The target is the DUF3343 domain-containing protein from Aminiphilus, and the binder is a nanobody, with both chains numbered sequentially from their first residue.

Target sequence: MPLTSVPWVYALFVTASDGMRLAAELKRRGTACTLCPTPRHLAKSCGLALRFAPEDEAAVRAAASSVAVEARYVREASEERGLAP

Starting nanobody: QVQLQESGGGLVQPGGSLRLSCIASGRTSSIRTIGWFRQVPGKERTFVSGILWSDGATYYVNSVKGRFTISRDRAKNTVYLQMNSLKPEDTAVYYCAAGLKGVRRDYWGQGTQVTVSS

In silico complex, binder last:
């Protein structure tokens, strides 16, 4: 059951490689994030997105810069698709 | 600059298992990432699992965690996706994709069909 009020930010990438590289750097820095399928309501992408809490956006952008990953960031107020049992 | 060939798909009953293989050839020394994606007709390809070549770190979407395992054989330039506890929802064409150092595109295989049906 999706939670309608969970605020997420998604990073979208030209390549899946960039998404995985950013996720690896964030793990090294201890910043929470989740690799996920690109949400259907967002623009077309490589099919991989990185989801994180809005308060972490500055840290995510810093990590992306440090590993030379370009990303487009989309802020969402809720997650419309969940992993319902 | 790299060619990918998937294999191992097929028809399997719910609860069953399959192992997919992705063999890379060509400029394999530049591989930075390998990932598995899947596509249902009429929908876009979506990420399933990936592996970072430098340290072997693995990633999974939540819907497959605990059921799918990605692994690699560096000597054979091959990546595997072990799929256990398969569900009808896993039915799709599975593609592997490679990201190469210095290249701003992913390289894609031709896909292998996985069908989970009783």
């Amino acid at each position: 059951m999706p939670l309608t009020s969970v605020p997420w930010v998604y990073a979208l990438f030209v390549t899946a490689s960039d998404g995985m590289r950013l996720a690896a750097e964030l793990k090294r820095r201890g910043t929470a994030c989740t690799l996920c399928p690109t949400p259907r309501h967002l623009a077309k992408s490589c099919g991989l997105a990185l989801r994180f809490a809005p308060e972490d956006e500055a840290a995510v952008r810093a990590a992306a810069s440090s590993v030379a990953v370009e990303a487009r960031y989309v802020r969402e107020a809720s997650e419309e698709r969940g992993l319902a049992p | 600059q790299v060619q990918l060939q998937e294999s191992g798909g097929g028809l399997v009953q719910p609860g069953g298992s399959l192992r997919l293989s992705c063999i890379a050839s060509g400029r394999t020394s530049s591989i930075r990432t390998i990932g598995w994606f899947r596509q249902v007709p009429g929908k876009e390809r979506t990420f399933v699992s990936g592996i970072l070549w430098s340290d072997g770190a693995t990633y999974y979407v939540n819907s497959v965690k605990g059921r799918f395992t990605i692994s690699r054989d560096r000597a054979k330039n091959t990546v595997y996706l072990q799929m256990n506890s398969l569900k009808p929802e896993d039915t799709a064409v599975y593609y592997c994709a490679a990201g190469l150092k210095g290249v701003r595109r992913d390289y894609w295989g031709q896909g292998t069909q996985v069908t989970v049906s009783s």

Every structure and every change in binding described here was computed by a model; none was measured in an experiment.

## Variant 1: T33N/G50Y

The starting design was the first incumbent. Its T33, in CDR1, hydrogen-bonded to the target's S17 and lay against S17 and M20, both on a target helix. G50, in CDR2, came only lightly near M20. The mutations placed asparagine at 33 and tyrosine at 50.

Scored the T33N/G50Y variant; predicted to be strongly detrimental. The incumbent stayed in place. The model did not settle on a placement for the variant, so its contacts cannot be read. One possible reason is size, since tyrosine is far bulkier than the glycine it replaced beside M20, but the pair does not show which mutation did the harm.

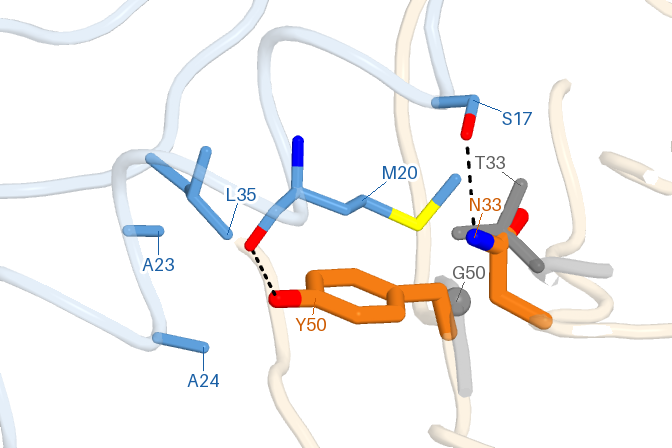
T33N/G50Y in close-up near S17, M20, A23, A24 and L35, with old side chains gray, new ones orange and target residues blue. The close-ups each come from a single predicted structure, whose polar contacts are dashed; the text goes by what most predictions agree on, which may be fewer bonds.

## Variant 2: G99N

G99, in CDR3, made only slight contact with the target's S17. The mutation gave this position a polar side chain.

With G99N, binding was predicted to weaken, and the incumbent was kept. N99 did reach T15 and S17, and the binder's Y59 gained contact with M20. Elsewhere, though, T33 lost its hydrogen bond to S17, E44 its contact with K44, and F47 its contact with L35. The added bulk may have bought local contact at the expense of these others.

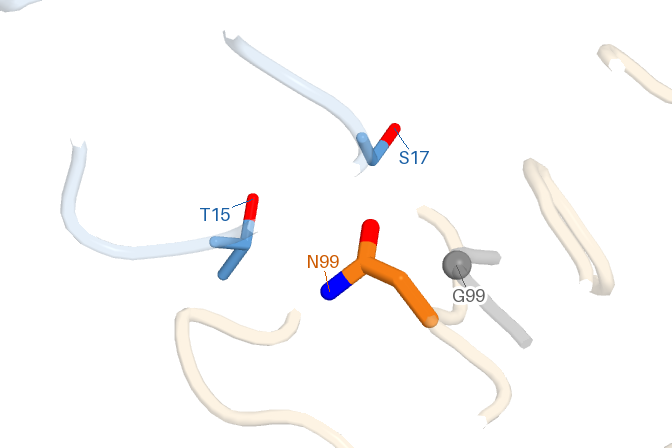
G99N in close-up, with T15 and S17 of the target.

## Variant 3: T33E/D106Y

T33 still had its hydrogen bond to S17 and its contact with M20. D106, in CDR3, rested against T15 and A16, where the helix begins, and its side chain hydrogen-bonded to the backbone of A16. Here glutamate replaced the threonine and tyrosine the aspartate.

For the binder carrying T33E/D106Y, association with the target was predicted to be heavily disfavored relative to the incumbent, which was retained. No dependable placement emerged. Tyrosine lacks aspartate's negative charge, which may have mattered at 106, though the effect of T33E cannot be separated from it.

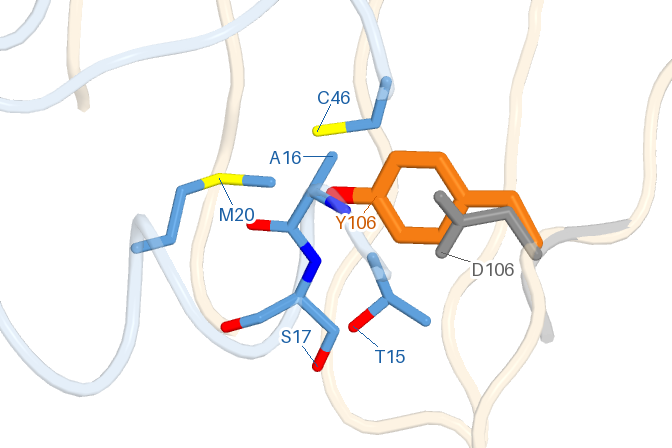
D106Y laid onto the incumbent's pose, with T15, A16, S17, M20 and C46 of the target.

## Variant 4: R105K/D106G

Both positions lie in CDR3. R105 only grazed T15, while D106 held its contacts with T15 and A16 and its bond to the A16 backbone. Lysine at 105 kept the positive charge; glycine at 106 removed the side chain.

Scored the R105K/D106G variant; the prediction was strongly detrimental, and the incumbent stood. Again the model reached no reliable arrangement. Glycine has no side chain with which to replace the aspartate's hydrogen bond, a likely contributor, although the two mutations were not tested apart.

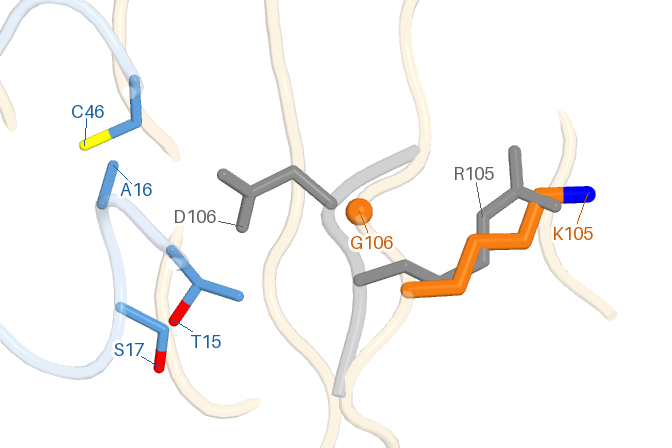
R105K/D106G laid onto the incumbent's pose, with T15, A16, S17 and C46 of the target.

## Variant 5: T33L

This mutation changed T33 alone, replacing a small side chain that could hydrogen-bond to S17 with a larger, wholly nonpolar one.

With T33L, binding was predicted to weaken, so the incumbent was unchanged. L33 still lay against S17 and M20, and the binder's L52 also gained contact with M20. However, the hydrogen bond to S17 was gone, as was a salt bridge between the binder's R104 and the target's E70. Leucine's side chain cannot hydrogen-bond, which probably accounts for part of the loss.

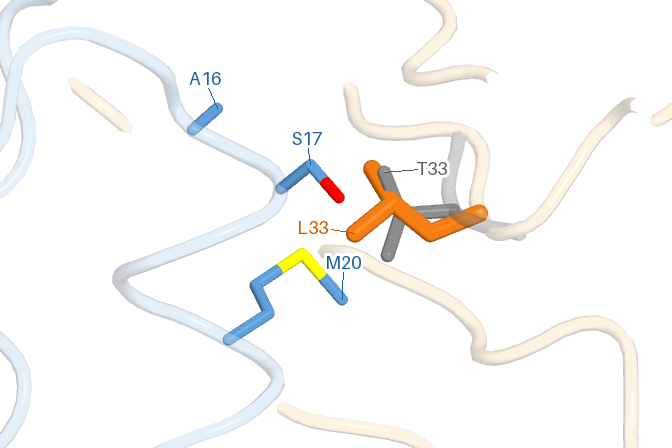
T33L in close-up, with A16, S17 and M20 of the target.

## Variant 6: D106A

D106 was changed by itself to alanine, a small nonpolar residue. The aspartate had touched T15 and A16 and hydrogen-bonded to the backbone of A16.

For the binder carrying D106A, association with the target was predicted to be far less favorable than for the incumbent, which remained the design to beat. The model found no placement it could support. With only one residue altered, the result points to the aspartate itself, plausibly because alanine cannot supply its charge or its hydrogen bond.

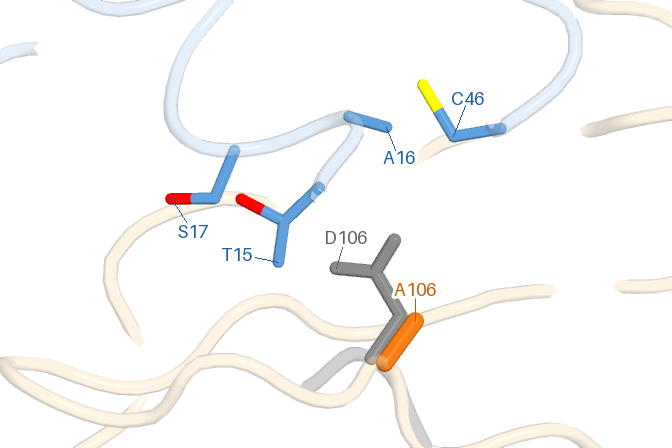
D106A laid onto the incumbent's pose, with T15, A16, S17 and C46 of the target.

## Variant 7: T33L/D106L

Leucine was placed at both positions, replacing T33 beside S17 and M20 and D106 beside T15 and A16. Two polar side chains thus became nonpolar.

Scored the T33L/D106L variant; it was predicted to be strongly detrimental, and the incumbent was not replaced. No trustworthy pose was obtained. Both leucines gave up side-chain hydrogen bonding, a plausible common cause, but the double mutation does not divide the loss between them.

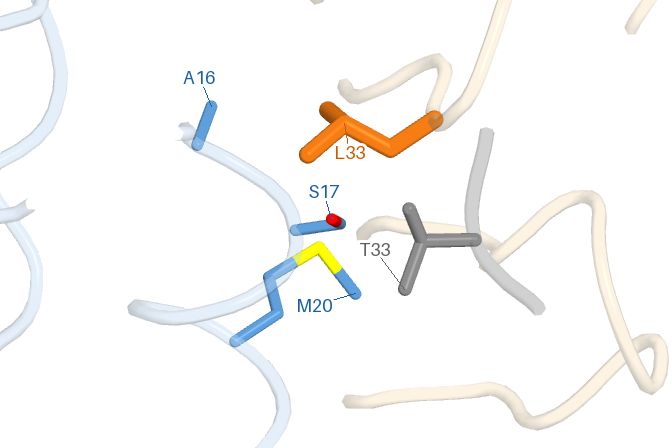
T33L from this variant in close-up, with A16, S17 and M20 of the target.

## Variant 8: G99D/D106F

In CDR3, G99 made its slight contact with S17, and D106 its contacts with T15 and A16. The mutations introduced an aspartate at 99 and replaced the one at 106 with phenylalanine.

With G99D/D106F, binding was predicted to weaken, and the incumbent carried on. The model placed the nanobody differently on the target. D99 now lay against A16, while F106 met G47 and L48. An acid at 99 apparently did not stand in for the one at 106, though the changed pose blurs any residue-by-residue comparison.

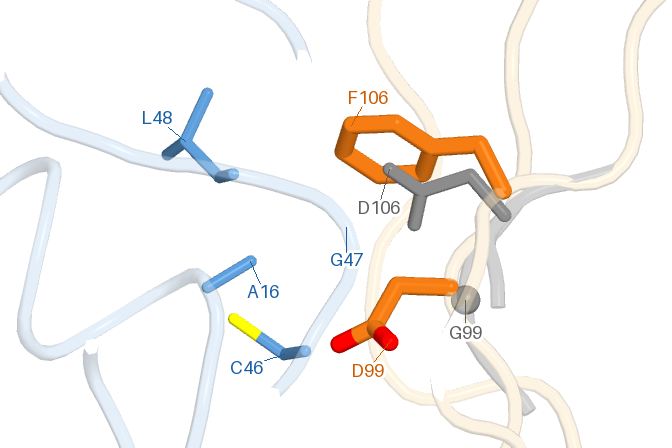
G99D/D106F in its own pose with the old binder laid onto it, near A16, C46, G47 and L48 of the target.

## Variant 9: D106I

D106 was again changed alone, this time to isoleucine, a branched nonpolar residue, in place of the acid that bonded to the A16 backbone.

For the binder carrying D106I, association with the target was predicted to be much weaker than for the incumbent, which was kept. No firm placement resulted. Isoleucine has more bulk than alanine but no more capacity for hydrogen bonding, so lost polarity is a likelier explanation than lost size.

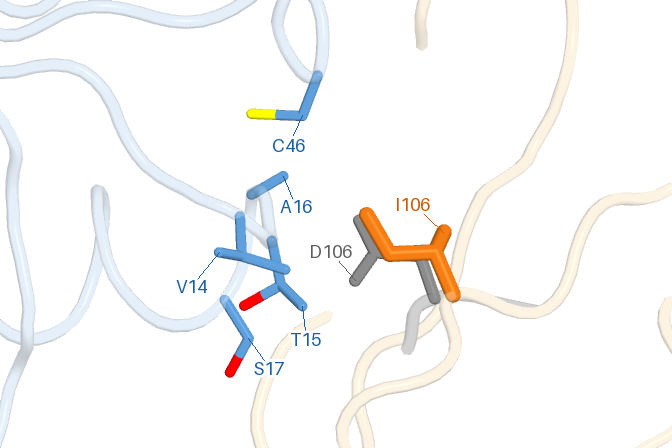
D106I laid onto the incumbent's pose, with V14, T15, A16, S17 and C46 of the target.

## Variant 10: R32E/Y59W

R32, in CDR1, lay against the target's R21, placing two positive charges close together. Y59, in CDR2, touched A24 on the helix and L35 on a neighboring strand. Glutamate replaced the arginine, and tryptophan the tyrosine.

Scored the R32E/Y59W variant; predicted to be beneficial. It became the new incumbent, with both mutations carried forward. E32 formed a salt bridge with R21, and W59 kept its earlier contacts while adding A23. Exchanging like charges for opposite ones is a natural explanation, but the share owed to W59 is unknown.

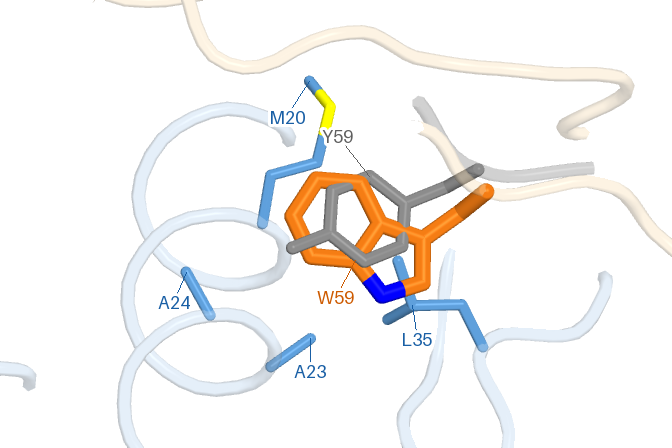
Y59W in close-up, with M20, A23, A24 and L35 of the target.

## Variant 11: L52Y

L52, in CDR2, made only light contact with R21 and A24 on the target helix. The mutation replaced it with tyrosine, which is larger, aromatic and able to hydrogen-bond.

With L52Y, binding was predicted to improve, and the variant became the incumbent. Y52 lay more fully against both R21 and A24. Since nothing else was altered, the gain can be assigned to this mutation, probably through the broader surface of the aromatic ring.

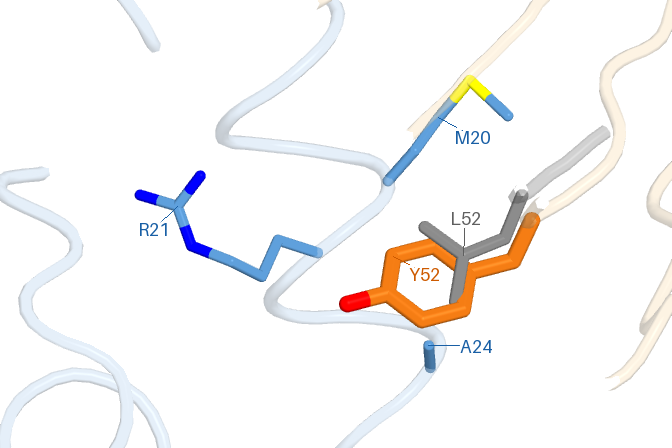
L52Y in close-up, with M20, R21 and A24 of the target.

## Variant 12: T33W/W59V

In the incumbent, T33 touched S17 and M20 but no longer showed its hydrogen bond to S17. W59 covered M20, A23, A24 and L35. Tryptophan now entered at 33, while 59 shrank to valine.

For the binder carrying T33W/W59V, association with the target was predicted to be favored over the incumbent, and both mutations were carried forward. W33 reached A16, S17 and M20 and hydrogen-bonded to S17; V59 kept only L35. F47 gained M20, Y52 hydrogen-bonded to the M20 backbone while leaving R21, and the backbone of L100 bonded to R21. The large aromatic surface at 33 may have more than repaid the loss at 59.

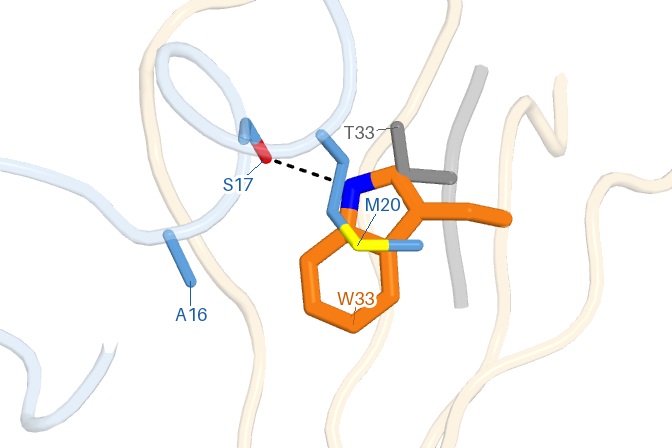
T33W in close-up, with A16, S17 and M20 of the target.

## Variant 13: V59Y/D106Q

V59 touched L35. D106 now hydrogen-bonded to S17 and to the backbones of A16 and S17, besides lying against T15 and A16. Tyrosine returned at 59, and glutamine replaced the aspartate.

Scored the V59Y/D106Q variant; the model judged it detrimental, and the incumbent stayed. Y59 touched M20, K27 and L35, but Q106 kept only A16, including the bond to its backbone. Y52 lost its bond to the M20 backbone, and R104 its bond to that of A68. Glutamine's lack of charge may have hurt, though V59Y was not tested separately.

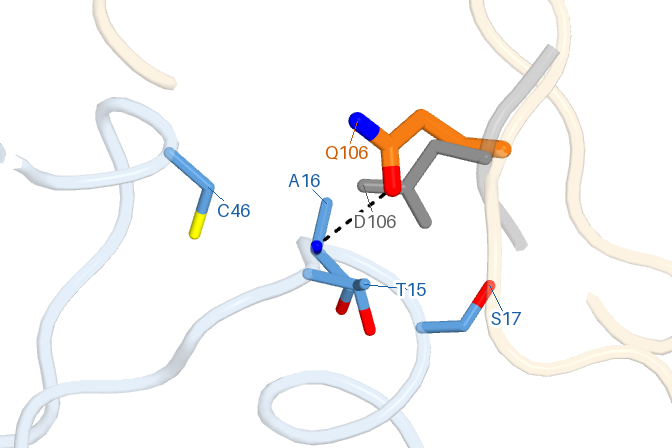
D106Q in close-up, with T15, A16, S17 and C46 of the target.

## Variant 14: G50F

G50, in CDR2, sat close to M20 with little contact. The mutation put a large aromatic ring there.

With G50F, binding was predicted to weaken severely, and the incumbent was retained. F50 did contact M20 and L35, and F37 gained M20. Yet F37 lost L48, F47 lost M20, and V61 lost C36. The new bulk may have disturbed these framework contacts, though the listed changes hardly explain so large a drop.

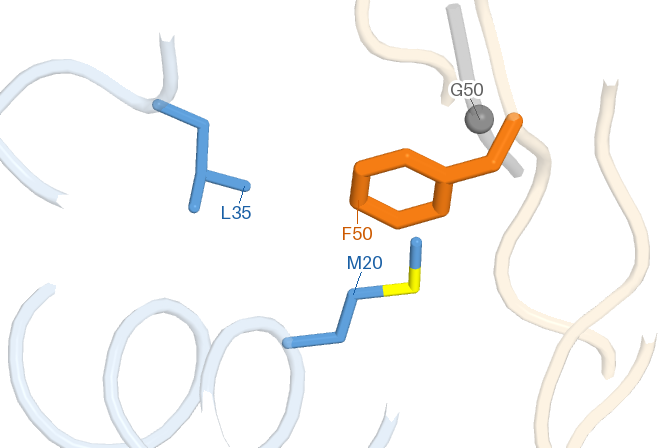
G50F in close-up, with M20 and L35 of the target.

## Variant 15: Y52T/G99N

Y52 lay against M20 and A24 and hydrogen-bonded to the M20 backbone; G99 only brushed S17. Threonine replaced the tyrosine, and asparagine the glycine.

For the binder carrying Y52T/G99N, association with the target was predicted to be far weaker than for the incumbent, which held its place. No reliable pose was produced. Threonine is much smaller than tyrosine and has no ring, which may have cost contact with the helix, but G99N could also have contributed.

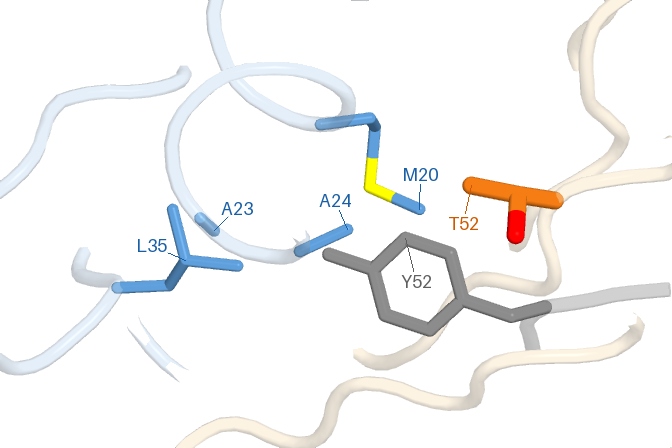
Y52T in close-up, with M20, A23, A24 and L35 of the target.

## Variant 16: W33S/Y52L

W33 touched A16, S17 and M20 and bonded to S17, while Y52 held M20 and A24. Serine and leucine replaced these two aromatic residues.

Scored the W33S/Y52L variant; predicted to be detrimental, so the incumbent remained. The nanobody moved on the target. S33 kept S17, its hydrogen bond and M20, but lost A16; L52 met M20 and R21. E32 gained a bond to S17 but came near the like-charged D18. F37, V59 and V61 lost L48, L35 and C36 respectively. Less aromatic surface is a plausible cause, shared between the two positions.

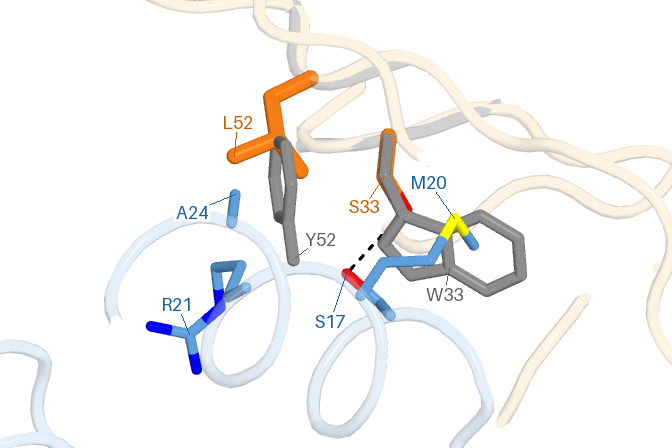
W33S/Y52L in its own pose with the old binder laid onto it, near S17, M20, R21 and A24 of the target.

## Variant 17: W33Y/A98H

W33 retained its three helix contacts and its bond to S17. A98, in CDR3, lightly approached S17. The mutations were to tyrosine and histidine.

With W33Y/A98H, binding was predicted to weaken, and the incumbent was kept. Y33 touched S17 and M20 but lost A16 and the hydrogen bond, while H98 found no lasting contact. The backbone of R105 gained a bond to S17 as that of R104 lost one to T15. Tyrosine's smaller ring system may cover less of the helix, though A98H clouds the comparison.

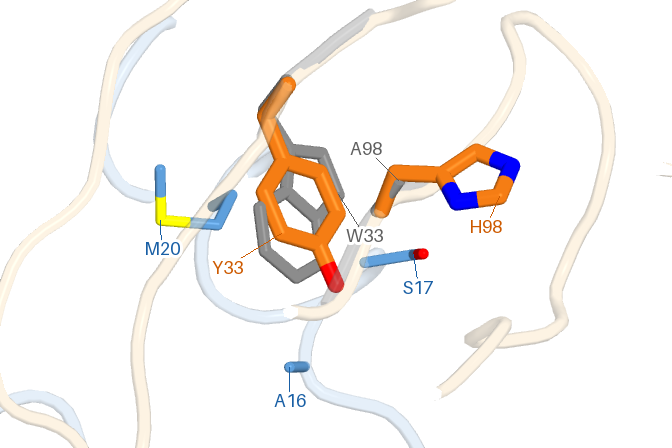
W33Y/A98H in close-up, with A16, S17 and M20 of the target.

## Variant 18: G50Q/V103A

G50 sat lightly beside M20. V103, in CDR3, hydrogen-bonded to R21 through its backbone. Glutamine and alanine took their places.

For the binder carrying G50Q/V103A, association with the target was predicted to be heavily disfavored relative to the incumbent, which stayed. Q50 touched M20, but the nanobody shifted. A103 lost its contact, R104 its bonds to T15 and the A68 backbone, and V61 its contact with C36. Alanine still has a backbone, so the shift, rather than a missing chemical group, probably broke the bond at 103.

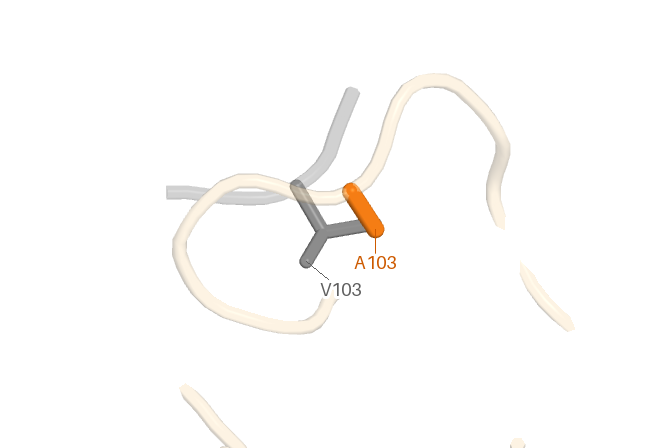
V103A in close-up, with no target residue near enough to be drawn.

## Variant 19: G102K/R104N

Both positions are in CDR3. G102 made slight contact with R21. R104 hydrogen-bonded to T15 through its backbone and to the A68 backbone through its side chain. Lysine and asparagine replaced them.

Scored the G102K/R104N variant; predicted to be inconsequential, about level with the incumbent, which was not replaced. K102 made no more of R21 than glycine had. N104 bonded to T15 but not A68, and the backbone of R105 gained a bond to S17. That new bond may have offset the lost one.

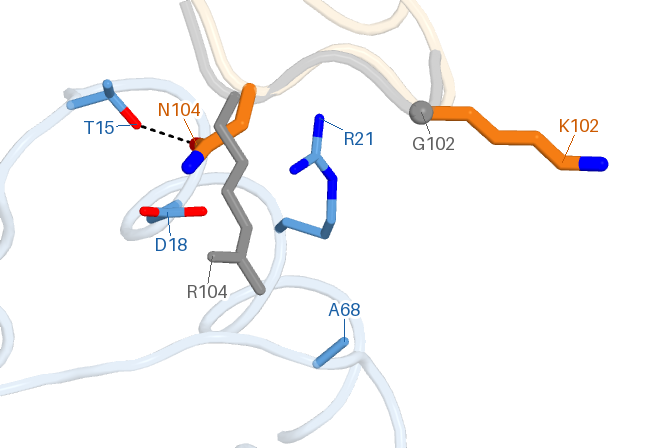
G102K/R104N in close-up, with T15, D18, R21 and A68 of the target.

## The final design

The last incumbent was the overall best, differing from the start by R32E, T33W, L52Y and Y59V. Its binding was predicted to be far stronger than the starting design's.

Final nanobody: QVQLQESGGGLVQPGGSLRLSCIASGRTSSIEWIGWFRQVPGKERTFVSGIYWSDGATVYVNSVKGRFTISRDRAKNTVYLQMNSLKPEDTAVYYCAAGLKGVRRDYWGQGTQVTVSS

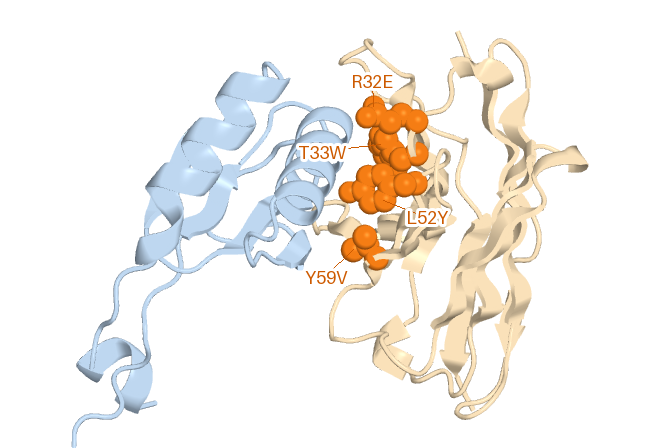
The whole final complex, with the target pale blue, the binder pale orange and the side chains changed from the start shown as orange spheres.

## What this target wants from a binder

The predictions favor a binder that covers the helix from A16 to A24 with aromatic side chains and anchors its start with an acid. Position 106 gives the clearest lesson: keep aspartate. Alanine and isoleucine each failed there alone, and every other replacement fared worse in combination.

Position 52 favors tyrosine against M20 and A24, a gain isolated from leucine. At 33, tryptophan is the best supported choice, able to cover A16, S17 and M20 and bond to S17, although its gain came alongside W59V. Glutamate at 32 suits the positive R21, with similar doubt because it arrived with Y59W. At 59, contact with L35 recurred, but no single best residue was established.

Glycine is favored at 50, where phenylalanine alone was severely unfavorable, and at 99, where asparagine alone was unfavorable. New contacts at either position did not ensure better predicted binding. Positions 102 and 104 tolerated their joint change, while the separate effects at 98, 103 and 105 remain unresolved.

The framework residues F37, T46, F47 and V61 met the target's P37, G47, L48 and their neighbors throughout the final interface. They were never mutated, so keeping them is a cautious inference. What to avoid, on these predictions, is bulk at 50, loss of the acid at 106, and positive charge facing R21 from position 32.